The target was a fimbrial assembly membrane protein from Bdellovibrionales: MFFKSKKVIGLDIGSSSIKLAEMDVSGKGAQLLSFGFAPTPPNAVSGGEIVDIASVGIAIQQLINEVKTKRKIIATAMWGTAVIVKKITIPKMDRKLIKDQIRFEAEQYIPFDINNISLAHHILNSSASPDAMDILLIAAQNELVTQYTQVIEVSGLTCGVLDVSGFALANAFELNYGKIPGEVIGILNFGASITNFVVLQNGEVIFCRDIPVGGANYTNEIHKAMGVTVAEAEALKLSAISRREVPDEVHSIISATNEAVTEEIRSSLDFLSATTNGLVLSRCFYTGGSSATSGLVETVSRVTGIMMEPFNPFLRVKANPKKFSPEYLDQISSFAGVVTGLALREQGDAT

The starting design was a 93-residue minibinder: SLSPRVMFDGLDPPFERKLRALVRELRRLALEGNEEGFERLLRRIRKADGLDDEEFRRNRRYMRRLYRKVRREGLSDEEVRDEIMEIREEMNR

The predicted pose of the binder on its target:
Amino acid sequence: MFFKSKKVIGLDIGSSSIKLAEMDVSGKGAQLLSFGFAPTPPNAVSGGEIVDIASVGIAIQQLINEVKTKRKIIATAMWGTAVIVKKITIPKMDRKLIKDQIRFEAEQYIPFDINNISLAHHILNSSASPDAMDILLIAAQNELVTQYTQVIEVSGLTCGVLDVSGFALANAFELNYGKIPGEVIGILNFGASITNFVVLQNGEVIFCRDIPVGGANYTNEIHKAMGVTVAEAEALKLSAISRREVPDEVHSIISATNEAVTEEIRSSLDFLSATTNGLVLSRCFYTGGSSATSGLVETVSRVTGIMMEPFNPFLRVKANPKKFSPEYLDQISSFAGVVTGLALREQGDAT
Amino acid sequence: SLSPRVMFDGLDPPFERKLRALVRELRRLALEGNEEGFERLLRRIRKADGLDDEEFRRNRRYMRRLYRKVRREGLSDEEVRDEIMEIREEMNR
């Protein structure tokens, strides 16, 4: 089939967990058809790189088999600090000239050898000058792209979409909240090893950056300060979040780490301001498996002065209650943002 | 509709092979003036894509406009490819 877009399996390959979702999207709305998640094999995904393709491929196969899907096309996403997203302004030109212009622009700004990079772009509906156009430029090294396509292929599936996690997150947001005109909105997805930061202006992505902080920062600080193993530190962190009794030192380490994580977020807000001629967020939505860390969201709001509100990736998503209990949807909602956005894609929907 | 929708070049080889095959076949039929072959191509597309009556009428209208443009102007493979991708975008609006 060529002129009708094929439906996909959304697949979010994280450092801590692999998530899978299928959506049915029509003029009548969106429905969640399937959802699954499994632990990422230890040390198999680091900094957004798939270091152990074989073990991740097996984990993906097992997760696919549990869902019992007829779909064969994967939409997945790259992430991490090696994925470069930059908004550029170029003169208006014919579509056939844009690809060469983008390659020229990438040579000016991207710290990689141009012969070893993969490029993508998205043309914004910006209200810039009538003689100019704004474009999101996306760059990653060929090696990183190959890791993601290879892991899908060894899983026995086809990679029909390779996206960026921040863009998938923005698509999940638009499904649930629409385009919000007249506002500059942030989205923070607190992951295990990174935090996705995305900025929408009038419903369009104008900024996307992965901040190298996440749940692992808490685990590592407990591990170092208390001289426990990483596994023991993780258990202490989770016990504190669940309000179980832990040594007072754990609460102090979490509080201090909240301040350090918040400083990295504030630094990214300063970078946003510097690169966008002084844009400031009017409000920020948050999600991610690490967002429940005691005092984190409150600390970010206090330090930055920005109103923080929860992002629900299922706000406008129907789900069969016999398959998806309200309790289950609540459980998965904090880590379903990226995978939901991926599940909205279709093979060949990029132009 | 979704925004942004990004895709890195060359990542979907089966899709790209189908696109190249369609470009070559349409361009060949148009340059030859093979109306009967063109109508057979449209019916193959309808069957392969499962187009209903309304979708088929829209697809046929767009594809027929492209066929005539190739006959008059001798469009290159790249130009035909771009036009087919625009038709595909319209079909999925």

The site had two parts. The binder's N-terminal loop lay along a largely hydrophobic target surface that included A120, H122, I138, L162, F167 and V205. The binder's helices gathered around F2 and F3 at the target's N-terminus, beside the target's C-terminal tail. All structures and binding effects described here were computed, and none was measured. Each step made one or two swaps in the baseline, the best design up to that point.

The first step, R5H+F15V, replaced an arginine that hydrogen-bonded to the backbone of target D349 and a phenylalanine that rested on target F2 and G348. The pair was predicted to be damaging and was dropped. No reliable binding geometry emerged. The shorter side chains may have failed to reach the target's termini, but their effects could not be separated.

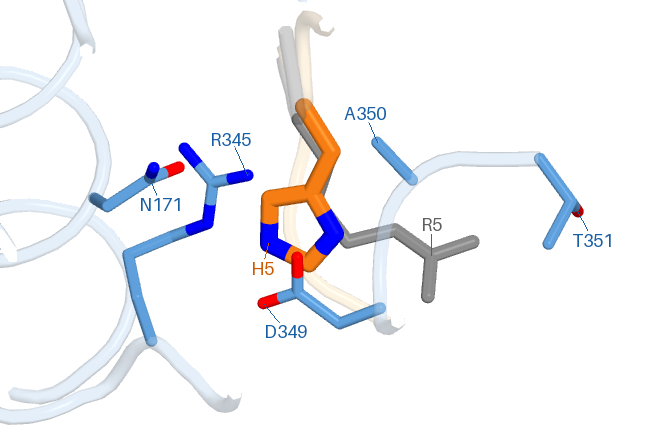
R5H near target D349 and A350, with the old side chain gray, the new one orange and target residues blue. Dashes in these pictures mark polar contacts in a single prediction; the discussion ignores those that don't recur across predictions.

P4M changed a loop proline that lay against target H122, F167 and V205 and bonded through its backbone to N171. This design was predicted to bind more tightly and became the baseline. Methionine kept those contacts, while binder S3 traded hydrogen bonds with target H122 and N171 for bonds to E174 and K179. Removing the proline ring may have let the loop settle differently while keeping the hydrophobic patch covered.

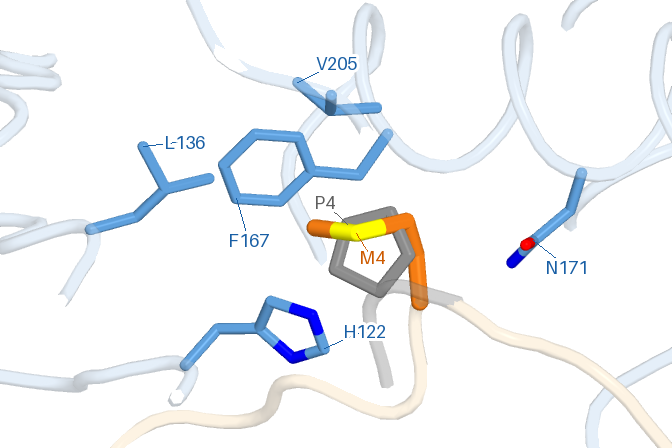
P4M among target H122, L136, F167, N171 and V205.

F8E put glutamate in place of a ring nestled among target M78, S118, L119, A120, I138 and their neighbors. The swap was predicted to be strongly deleterious, and F8 stayed. The variant could not be placed on the target with confidence. Burying a carboxylate in such nonpolar surroundings would probably cost it its water without supplying a compensating charge.

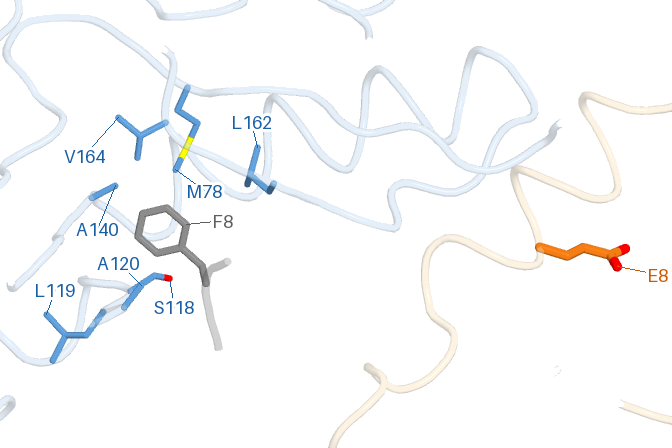
F8E laid onto the earlier design's pose, beside target M78, S118, L119 and A120.

In the binder's fourth helix, E89R reversed the charge of a residue that had no lasting contact with the target. Predicted to be advantageous, it was carried forward. The arginine hydrogen-bonded to the backbone of target T351, and neighboring binder R88 gained contact with target S5. A long, positive side chain plausibly suited the end of the target chain better than an acid did.

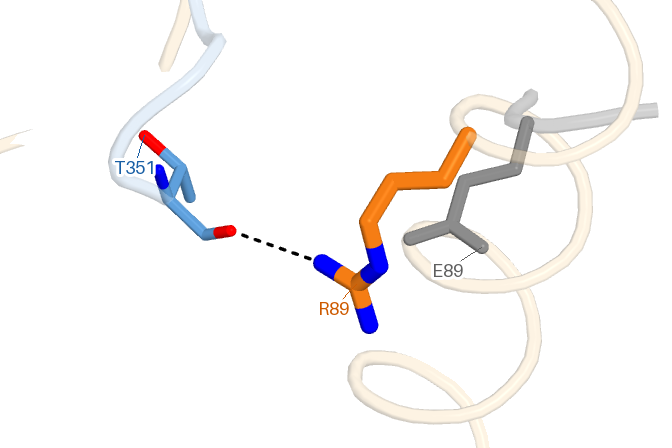
E89R and target T351.

A48L enlarged a second-helix residue that only grazed target M1. The predicted effect was neutral, so the baseline kept alanine. L48 formed a backbone-to-backbone hydrogen bond with M1, while binder D9 switched its salt bridge from target K99 to R103 and binder V6 lost some packing. The gains and losses may simply have cancelled.

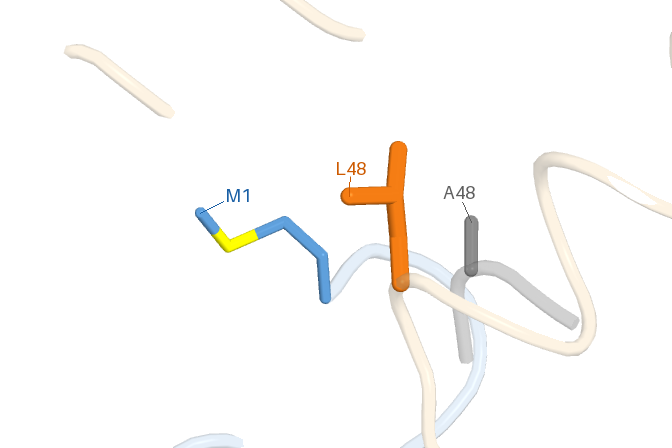
A48L and target M1.

M7Y+L11V altered two loop residues: the methionine had only brushed the target, near G160 and A350 among others, and the leucine had leaned on target L162. Together they were predicted to be highly beneficial, and both entered the baseline. Y7 lay against target A350 and T351, V11 met T149, C159 and L162, and binder M4 now reached target L136. The ring may have steadied the target's tail while the compact valine fitted more snugly, although neither swap was tested alone.

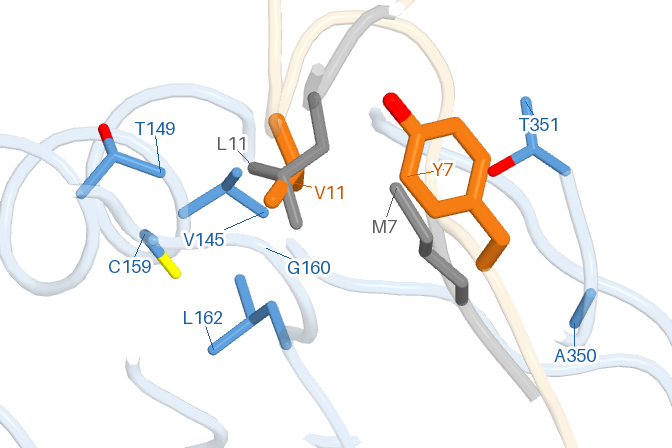
M7Y+L11V with target T149, C159, L162, A350 and T351.

M4P+Y7M restored two starting residues, removing the methionine on target H122, L136, F167 and V205 and the tyrosine on A350 and T351. Weaker binding was predicted, and the baseline stood. Proline touched the same partners, but M7 lay on target V161 instead of the tail, and binder S3 lost its side-chain bonds to E174 and K179. This agreed with the earlier preference for M4 without settling the tyrosine's own contribution.

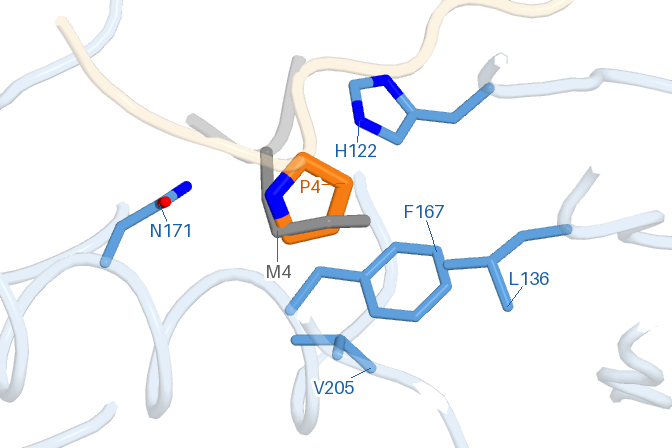
M4P among target H122, L136, F167, N171 and V205.

D49E lengthened an acid that sat against target M1, F2 and F3 and hydrogen-bonded to the backbone of both phenylalanines. The swap was predicted to be deleterious and was set aside. Glutamate kept those interactions and added bonds to target K4, so the local contacts did not explain the result. Farther away, binder M4 lost target L136 and Y7 lost T351, hinting that the extra length shifted the binder.

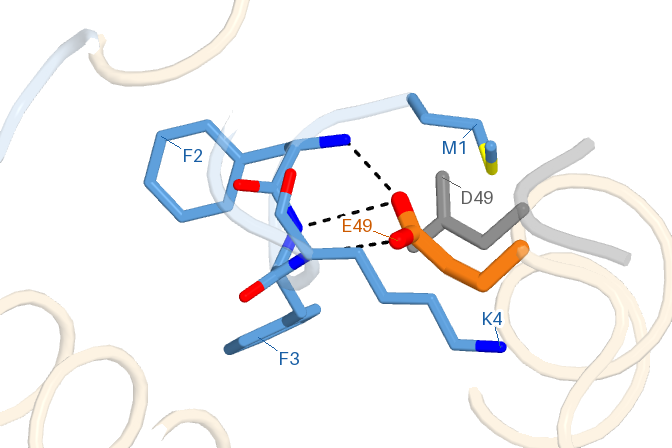
D49E beside target M1, F2, F3 and K4.

In the first helix, L22F placed a ring where leucine touched target F2 and F3. The variant was predicted to bind more weakly, and leucine was retained. F22 met the same phenylalanines and new contacts appeared along the helices, but the binder's loop lost a bond to target H122 and its contact with L136. The added bulk may have reseated the helices at the loop's expense.

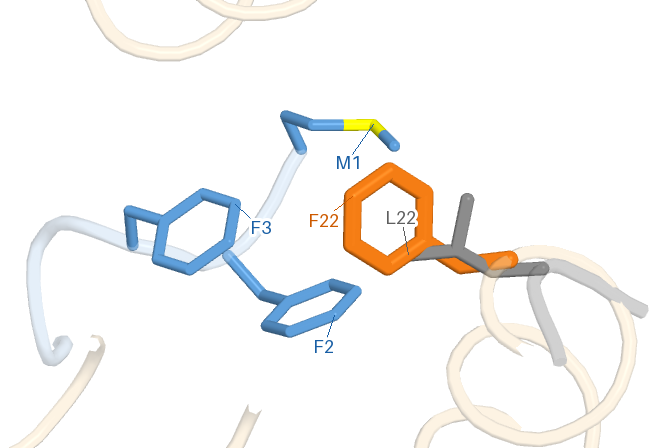
L22F beside target M1, F2 and F3.

M4D+I84Y involved both parts of the site, replacing the methionine on the patch around target F167 and an isoleucine against target F2 and F3. The combination was predicted to be severely damaging and was discarded. D4 hydrogen-bonded to target H122 but lost L136 and sat near the like charge of E174. Y84 bonded to the backbone of target F2, which lost its packing against binder positions 15, 19 and 84. Charge repulsion, disturbed packing or both could have been responsible.

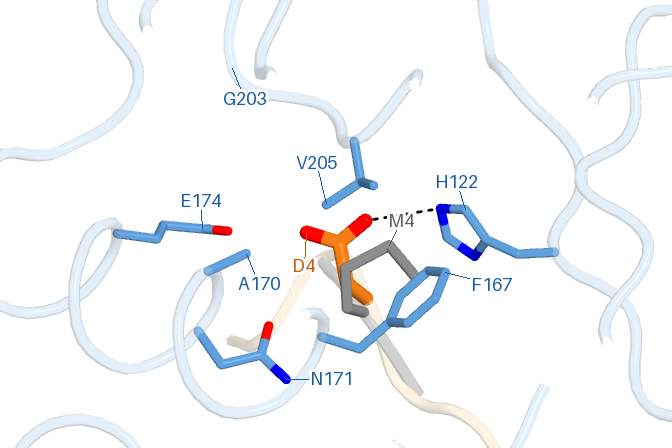
M4D with target H122, F167, N171, E174 and V205.

L51K+I87L exchanged a leucine lying along target K4 and an isoleucine touching target F3. Much weaker binding was predicted, so neither swap was kept. L87 still met F3, whereas K51 made no stable contact. Placing a lysine beside the target's lysine was a likely cause, though the changed branching at position 87 could also have mattered.

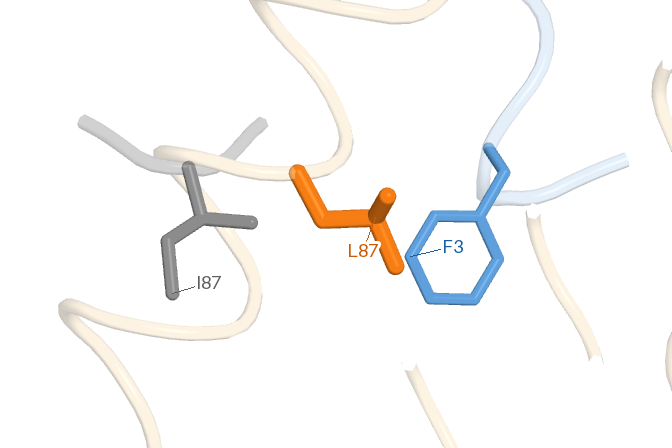
I87L and target F3.

M4F+R5G replaced the methionine on target H122, L136, F167 and V205 along with the arginine on R345 and D349. This step was predicted to be deleterious and left the baseline unchanged. F4 preserved the methionine's contacts, while G5 gained a backbone bond to target H122 but gave up the tail. The lost arginine contacts or glycine's flexibility may have been the cost, and the ring's own effect remained unresolved.

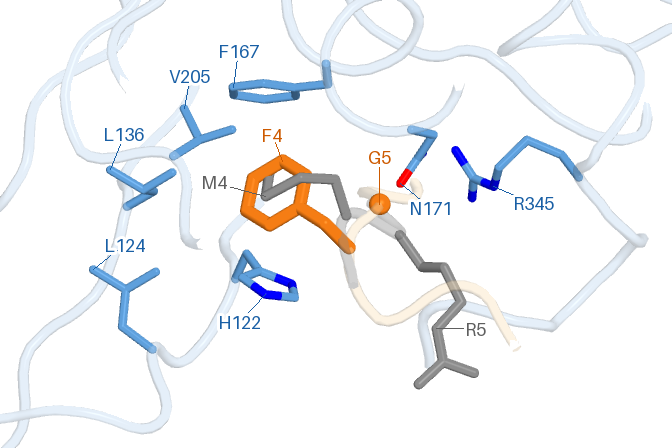
M4F+R5G with target H122, L136, F167, V205 and R345.

R88H shortened a residue that lay against target F2, F3 and S5 and hydrogen-bonded to the backbones of F2 and Q347. The design was predicted to bind more weakly and was not adopted. Histidine kept the bond to F2 but lost the one to Q347. It probably lacked the reach and the several hydrogen-bond donors with which arginine linked the target's two ends.

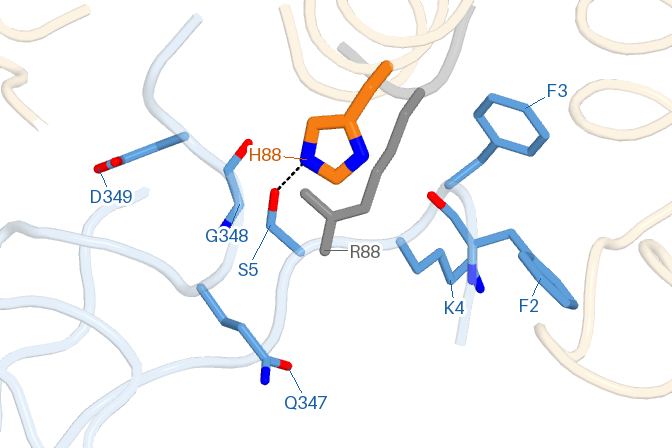
R88H among target F2, F3, S5, Q347 and G348.

F15I+L19M changed two first-helix residues in contact with target F2, of which F15 also reached Q347, G348 and T351. The pair was predicted to be very damaging and was rejected. Both new side chains only skimmed the target, and binder M4 and R5 lost contacts too. The original shapes seemed to form a wall beside target F2 that the replacements together could not reproduce.

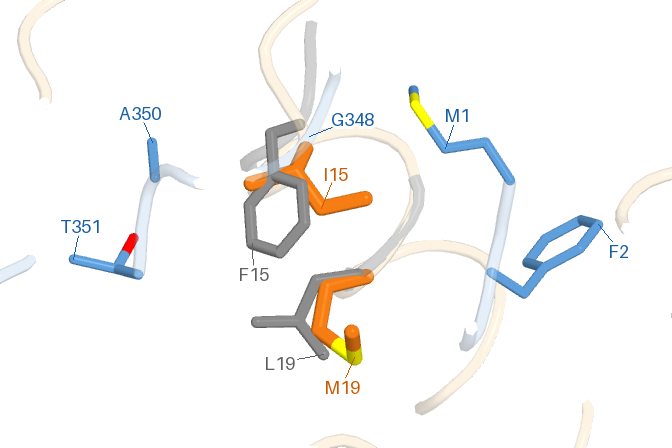
F15I+L19M near target F2, G348 and T351, with the old binder laid onto the new pose.

The best design carried P4M+M7Y+L11V+E89R, had a confidently modelled interface and was predicted to bind far more tightly than the start: SLSMRVYFDGVDPPFERKLRALVRELRRLALEGNEEGFERLLRRIRKADGLDDEEFRRNRRYMRRLYRKVRREGLSDEEVRDEIMEIRREMNR

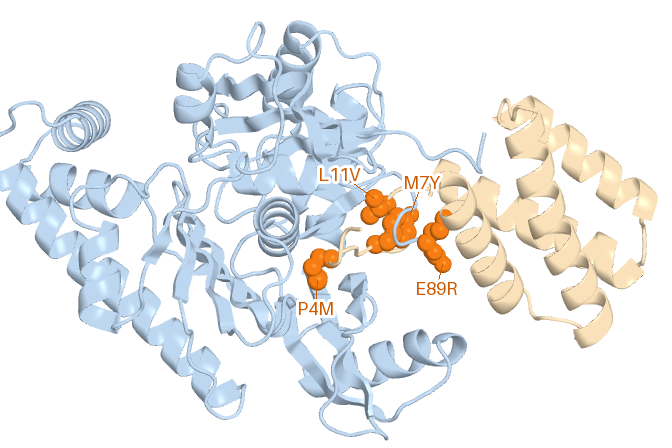
The final complex, with the target pale blue, the binder pale orange and side chains that differ from the start as orange spheres.

Against this target, the predictions favored a binder loop with well-fitted nonpolar side chains: methionine at position 4 on the target's F167 patch and phenylalanine at 8 beside target A120 and I138. As a pair, they also favored tyrosine at 7 on the target's tail and valine at 11 by target L162. In the helices, the favored design enclosed target F2 and F3 with hydrophobic F15, L19, L22, I84 and I87. Its polar side chains held exposed target backbone, with a short acid at binder position 49 and long arginines at 5, 88 and 89.

The predictions disfavored an acid at binder position 8, extra bulk at 22, a longer acid at 49 and histidine at 88. On the less certain evidence of paired swaps, they also argued against an acid at 4, a lysine at 51 and the loss of the aromatic ring at 15.